# Fitting a minibinder to a DUF3291 domain

The site on this cyanobacterial DUF3291 domain-containing protein combines a largely nonpolar helical surface with neighbouring strands that carry both oily and polar side chains. A binder has to cover the exposed leucines and prolines closely, without crowding them or stranding polar groups away from water. The binder here is an 88-residue miniprotein that faces the site mainly with its first two helices.

Target sequence: MPLISVTRLKLRNVLYLPRLLPFSLRSTWQAKRAPGNLGVKLLQDRNLAFWTCTAWTDEGAMRRFMRADAHGQAMTKLMDWCSEASVVHWQQDQPDLPDWQEAHRRMIAEGRPSKVNHPSAAHQAFQVDPPRRA

Starting binder sequence: SAEFPLAELKRVLRVFRRALRRYGRGRNDPEAYAFSRDALKEYLEHIRDYYRENGDERLYRAIVRFLRDIDAGVDALDALERLMRDID

Co-folded model of the target and the binder:
Amino acid sequence: MPLISVTRLKLRNVLYLPRLLPFSLRSTWQAKRAPGNLGVKLLQDRNLAFWTCTAWTDEGAMRRFMRADAHGQAMTKLMDWCSEASVVHWQQDQPDLPDWQEAHRRMIAEGRPSKVNHPSAAHQAFQVDPPRRA
Amino acid sequence: SAEFPLAELKRVLRVFRRALRRYGRGRNDPEAYAFSRDALKEYLEHIRDYYRENGDERLYRAIVRFLRDIDAGVDALDALERLMRDID
């Protein structure tokens, strides 16, 4: 059954953005090539926040990708760079990537914070701002 | 430090230029190109504010021109290459 995974990151300082950009682009490229990947999309939100949405044939495919050594090392750096980090995933009948408003609704209803070393008040309260519309 | 040197700005702009060039001005991957453009825009909005507050009028004006060009629909790589010439 298809699995959707959504991640939101907010940088605590703009100076980390040049480091985040290559990571995000490389991770997207790697995810698109990973066994069981059905789609990837990114959003640059305002206020140093960034959304990633991925679709997978099953949860096992997603977890195998997330356990790769490169992802583990990246997660350690992201804990230092970010003041907010959250994740949500769910199963659905179709592999279609949700729109960003649905991704936000799922994050609020079913999501959880990821560890960050410099949490903002919003992160501590698990208050996730909605994605900006263009 | 509290200072953001021009050399660091030039280094960062090269990171963004490489990303934008990789995606063939959006022909190869329009989503990655747009993501890189929007990240560059947000980065420069913050750097613009830094130079305004520190009185660096030349760099402030160069970045304001870039941001105006993006809002007017100028291609991101073209606008970035012009900015890099302006601050060189």
């Amino acid at each position: 059954m298809p699995l959707i995974s959504v991640t939101r990151l907010k940088l605590r300082n703009v100076l980390y953005l040049p480091r985040l950009l290559p990571f995000s682009l490389r991770s997207t490229w790697q995810a698109k090539r990973a066994p069981g990947n059905l789609g990837v999309k990114l959003l640059q939100d305002r206020n140093l926040a960034f959304w990633t949405c991925t679709a997978w044939t099953d949860e096992g495919a997603m977890r195998r990708f997330m356990r790769a050594d490169a992802h583990g090392q990246a997660m350690t750096k992201l804990m230092d760079w970010c003041s907010e980090a959250s994740v949500v995933h769910w199963q659905q009948d179709q592999p279609d990537l949700p729109d960003w408003q649905e991704a936000h609704r799922r994050m609020i209803a079913e999501g959880r914070p990821s560890k960050v070393n410099h949490p903002s008040a919003a992160h501590q309260a698990f208050q996730v701002d909605p994605p900006r519309r263009a | 430090s509290a200072e953001f040197p021009l050399a660091e700005l030039k280094r960062v702009l090269r990171v963004f230029r490489r990303a934008l060039r990789r995606y063939g001005r959006g022909r190869n991957d329009p989503e990655a190109y747009a993501f890189s453009r929007d990240a560059l825009k947000e980065y420069l909005e913050h750097i613009r504010d830094y130079y305004r507050e520190n009185g660096d009028e030349r760099l402030y004006r160069a970045i304001v021109r870039f941001l105006r060009d993006i809002d007017a629909g100028v291609d991101a790589l073209d606008a970035l290459e012009r900015l890099m010439r302006d601050i060189d």

All structures, and the effect of every sequence change, are computed rather than measured. Each variant is built on the best design so far and compared with it, and substitutions always refer to the binder.

## E31I

E31I, in helix 2, leaves predicted binding essentially unchanged. The glutamate only grazes target V40, K41 and L42, and isoleucine likewise just brushes V40 and L42. A nonpolar side chain probably buries too little surface here to help. E31 stays.

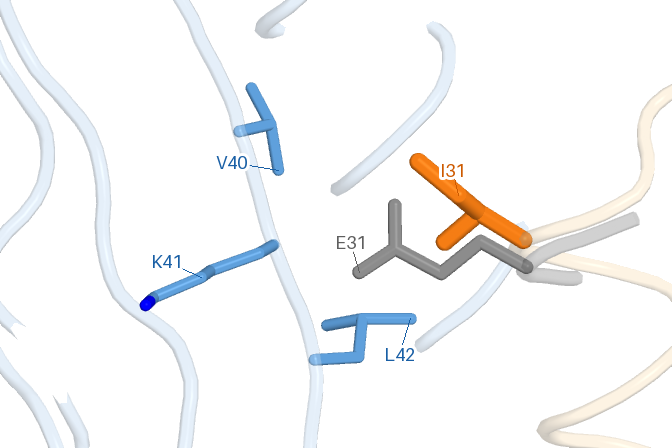
E31I beside target V40, K41 and L42, with the old side chain gray, the new one orange and target residues blue. Dashes in these pictures mark polar contacts in a single prediction; the text follows the consensus of the predictions, so the two can differ.

## D38M and A39R

With D38M and A39R in helix 2, the modelled interface deteriorates sharply. Beforehand, D38 rests against target Q44, while A39 lies just within reach of target L17, L21 and Q44. The variant has no reliable placement, so its contacts are unknown. Forcing a long, charged arginine among leucines is a plausible cause, but the methionine may contribute. Both are dropped.

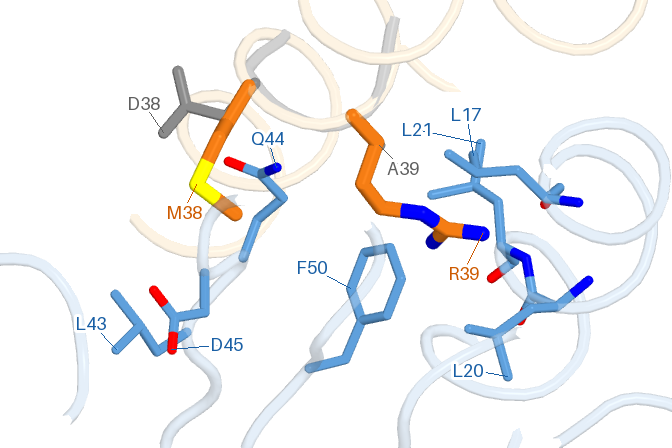
D38M and A39R laid onto the earlier design's pose, near target L17, L21, Q44 and F50.

## F35L

F35L is predicted to impair binding severely. In helix 2, the phenylalanine spans target L21 and S24 on the helical side and L42, L43, Q44 and F50 on the other. With leucine, the binder cannot be positioned with confidence. Leucine is also hydrophobic, so the ring's size and flat shape are probably what this hollow needs. F35 is retained.

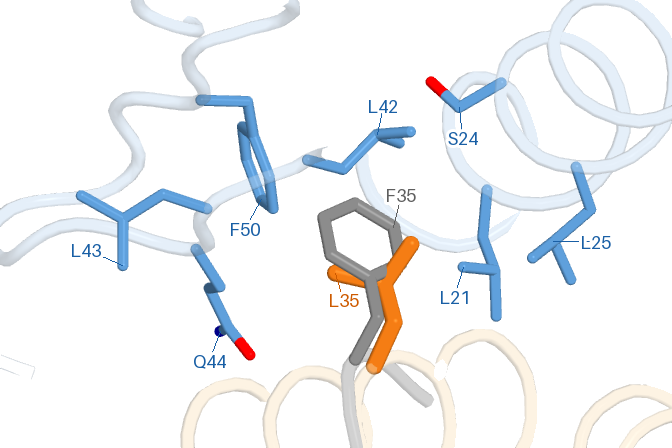
F35L among target L21, S24, L42, Q44 and F50.

## V12A and A39I

Together, V12A and A39I make the modelled interaction stronger. In helix 1, the smaller A12 still touches target P18. In helix 2, I39 sits against target L17, L21, Q44 and F50, where alanine made only marginal contact. Nearby, binder S36 meets target L21, binder F16 trades target L17 for P18, and the salt bridge to target K32 passes from binder D29 to E31.

Filling a nonpolar gap with isoleucine is the likeliest explanation, although neither substitution is tested alone. Both are carried forward into the new best design so far.

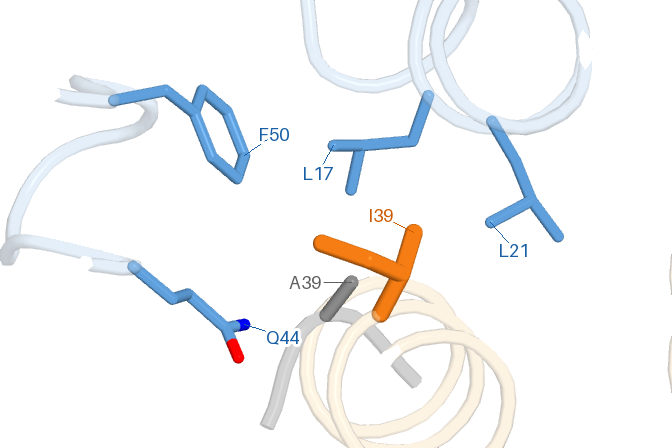
A39I against target L17, L21, Q44 and F50.

## F4I and E31Q

Combining F4I and E31Q makes no clear difference to predicted binding. In the N-terminal loop, isoleucine takes over the phenylalanine's contact with target L15. In helix 2, neutral glutamine gives up the salt bridge to target K32 and only skims that lysine. Unless the effects cancel, neither the ring nor this exposed charge pair matters much. Neither substitution is kept.

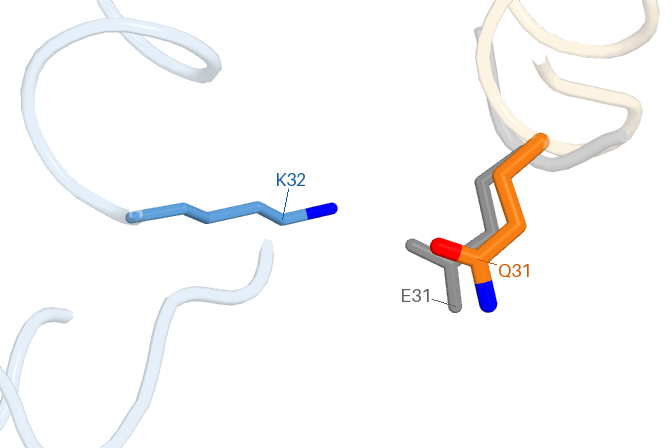
E31Q next to target K32.

## H46Y

The modelled interface holds steady with H46Y, further along helix 2. Both rings lean on target V14, while binder E42 loses its hydrogen bond to the backbone of target L48. The larger tyrosine finds no new partner and seems to do the same job as histidine. H46 remains.

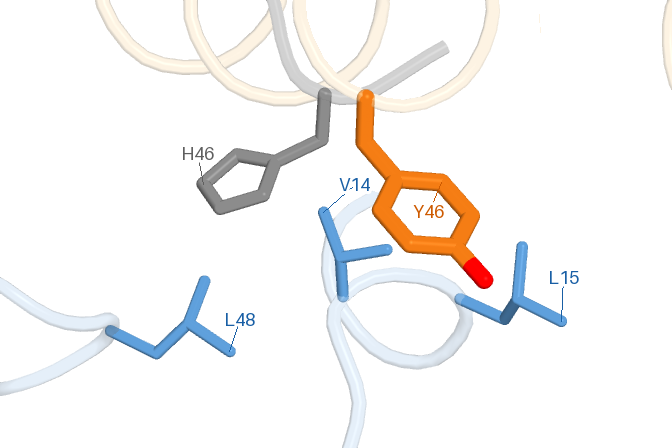
H46Y near target V14, L15 and L48.

## Y23I

Y23I, in helix 1, has no appreciable effect on predicted binding. Isoleucine covers target L25 as tyrosine does, suggesting that this contact needs only nonpolar surface. Elsewhere, binder E31 loses its salt bridge, F35 gains contact with target Q44, and E42 gains a hydrogen bond to the backbone of target N47. The design keeps Y23.

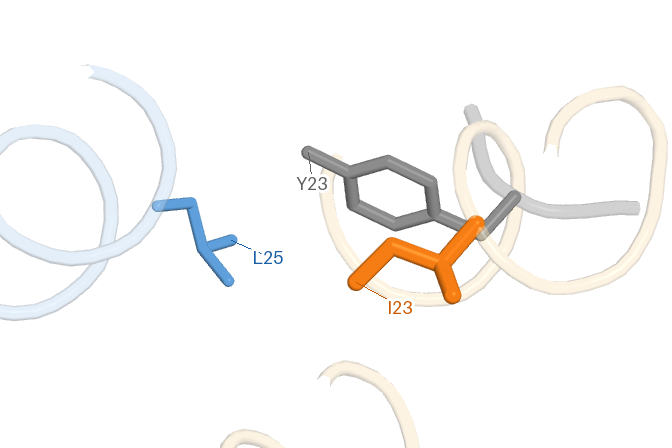
Y23I against target L25.

## E42M

Predicted binding is about the same with E42M. This helix 2 glutamate lies against target L17 and L48 and hydrogen-bonds to target Q44 and the L48 backbone. Methionine touches the same residues without those bonds, and binder D38 also loses its backbone hydrogen bond to target Q44. Nonpolar contact may compensate, or the bonds may be worth little in competition with water. E42 stays.

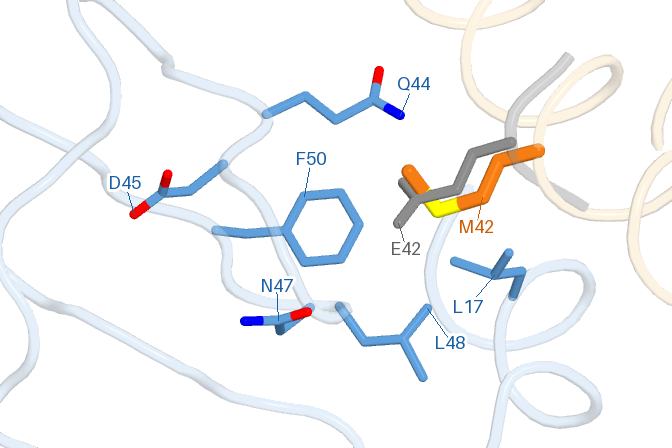
E42M among target L17, Q44 and L48.

## E31W and S36K

The helix 2 pair E31W and S36K is predicted to diminish binding greatly. Tryptophan exchanges the salt bridge to target K32 for contact with target T28 and L42. Lysine extends beyond the serine's partner, target L21, to target L25, which binder Y23 no longer touches.

The missing salt bridge is an unlikely cause, since earlier variants tolerate its loss. A charge among leucines or the bulk of either side chain could be responsible, and this variant cannot separate them. Both are discarded.

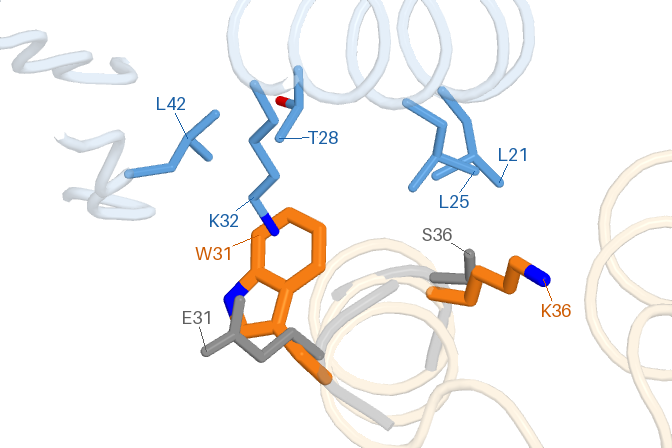
E31W and S36K near target L21, L25, T28, K32 and L42.

## S36Y

S36Y on its own makes the modelled interaction much weaker. Serine touches only target L21, whereas tyrosine also reaches target S24 and L25 and hydrogen-bonds to S24. However, binder F35 loses its contacts with target L21 and S24, while picking up L43.

The new ring appears to compete for the phenylalanine's space, so its added contacts come at a neighbour's expense. A need for a small residue here would also fit the variant containing S36K. S36 is retained.

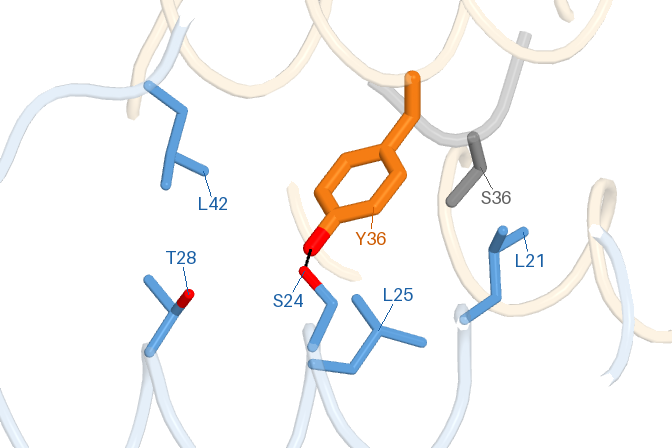
S36Y against target L21, S24 and L25.

## V15I and E42P

Predicted binding is drastically reduced by V15I with E42P. Before the change, V15 in helix 1 touches target P18, and E42 in helix 2 engages target L17, Q44 and L48. No dependable bound arrangement emerges afterwards.

Methionine is tolerated at position 42, so losing the carboxylate is probably not the cause. Proline lacks the backbone NH that a helix relies on and may distort helix 2, although an effect of V15I cannot be excluded. Neither is carried forward.

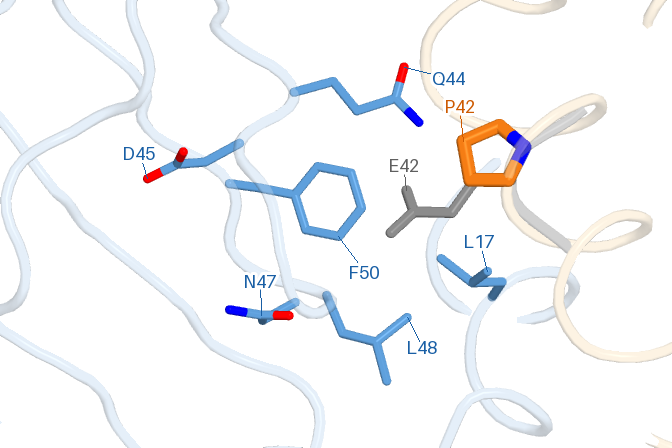
E42P laid onto the earlier design's pose, near target L17, Q44 and L48.

## A32L

A32L, early in helix 2, is predicted to boost binding. Alanine scarcely reaches target L25, but leucine nestles against target L25, T28 and W29. Binder Y23 and R27 now also meet target W29, and binder D29 regains its salt bridge to target K32. In exchange, binder F35 loses target S24 and binder E42 loses its bond to the target L48 backbone.

Leucine seems to fill spare room and extend the nonpolar interface to the tryptophan. This variant becomes the best design so far.

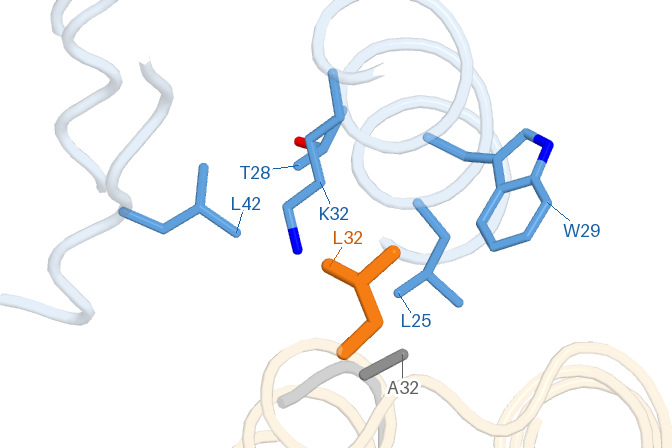
A32L against target L25, T28 and W29.

## R27K

With R27K, at the end of helix 1, the modelled interaction is about as strong as before. Lysine lies against target W29 just as arginine does, and both offer a hydrocarbon stem and a positive tip to the indole ring. The loss of a distant contact between binder Y43 and target L15 has no evident cost. R27 stays.

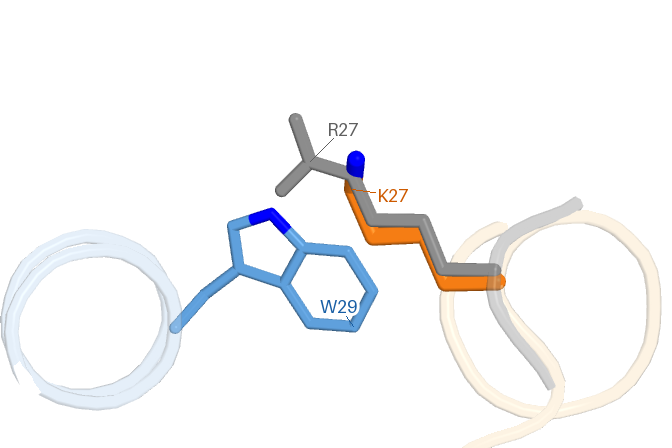
R27K beside target W29.

## E8R

E8R, early in helix 1, brings no real change in predicted binding. Glutamate has no persistent contact with the target, and arginine only brushes target L15. The position probably faces mostly solvent, where either charge is comfortable. E8 remains.

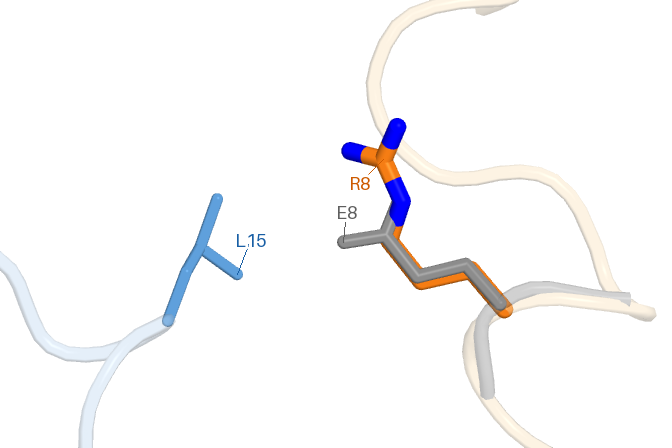
E8R near target L15.

## F16L

The modelled interface deteriorates markedly with F16L in helix 1. Leucine keeps the phenylalanine's partners, target P18 and L21, but the surroundings shift. Binder V15 loses target P18, Y23 loses target W29 and I39 loses target Q44, while A19 gains target L21 and F35 gains Q44.

The contacts at position 16 do not themselves explain the loss. The larger ring may help seat both binder helices against the target. F16 is retained.

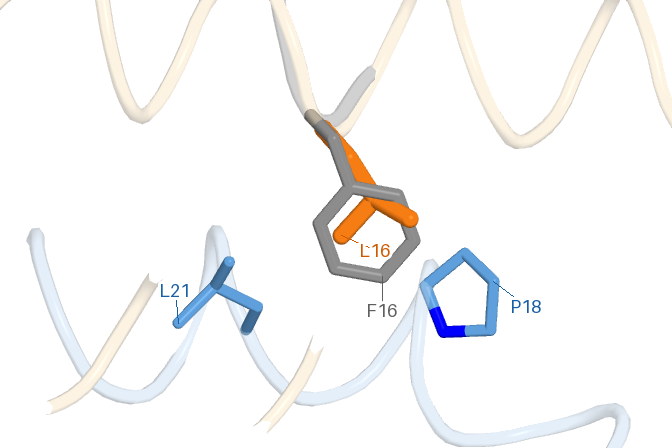
F16L against target P18 and L21.

## R27I

R27I leaves the modelled interface neither clearly better nor worse. Uncharged isoleucine preserves the arginine's contact with target W29. Taken with R27K, this suggests that the contact does not depend on a positive charge. The substitution is not adopted.

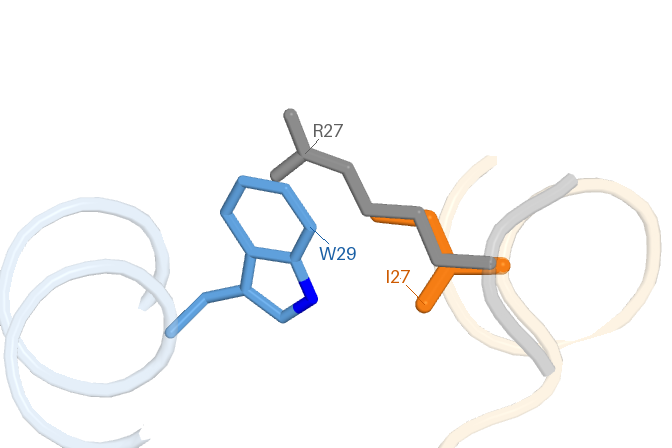
R27I beside target W29.

## The resulting design

The best design overall carries V12A, A32L and A39I. Its interface is modelled with confidence, and its predicted binding is much improved over the start.

Final binder sequence: SAEFPLAELKRALRVFRRALRRYGRGRNDPELYAFSRDILKEYLEHIRDYYRENGDERLYRAIVRFLRDIDAGVDALDALERLMRDID

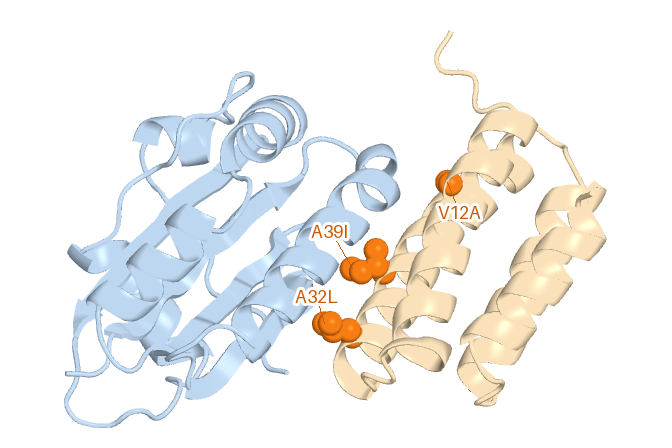
The whole final complex, with the target pale blue, the binder pale orange and the side chains that differ from the start as orange spheres.

## What the predictions favor at this site

The predictions favor a continuous, closely fitted nonpolar surface along the target helix. Binder F16, over target P18 and L21, and binder F35, among target L21, L42 and F50, both appear to need a large ring, since leucine is a poor replacement for either. Medium-sized aliphatic side chains suit the gaps alongside them: leucine at binder position 32 against target L25, T28 and W29, and isoleucine at position 39 against target L17, L21, Q44 and F50. The evidence for I39 is shared with V12A. Binder Y43 also covers target L15, L17 and P18, but is never varied.

The rim is more permissive. Binder positions 4, 8, 23, 27, 31, 42 and 46 each accept at least one alternative with little predicted effect, and neither the E31 salt bridge nor the E42 hydrogen bonds appear essential.

The predictions argue against bulk at binder position 36, where a small serine leaves room for F35. With less certainty, because these changes come in pairs, they also argue against long charged side chains aimed at the target's leucines, tryptophan at position 31 and proline within helix 2.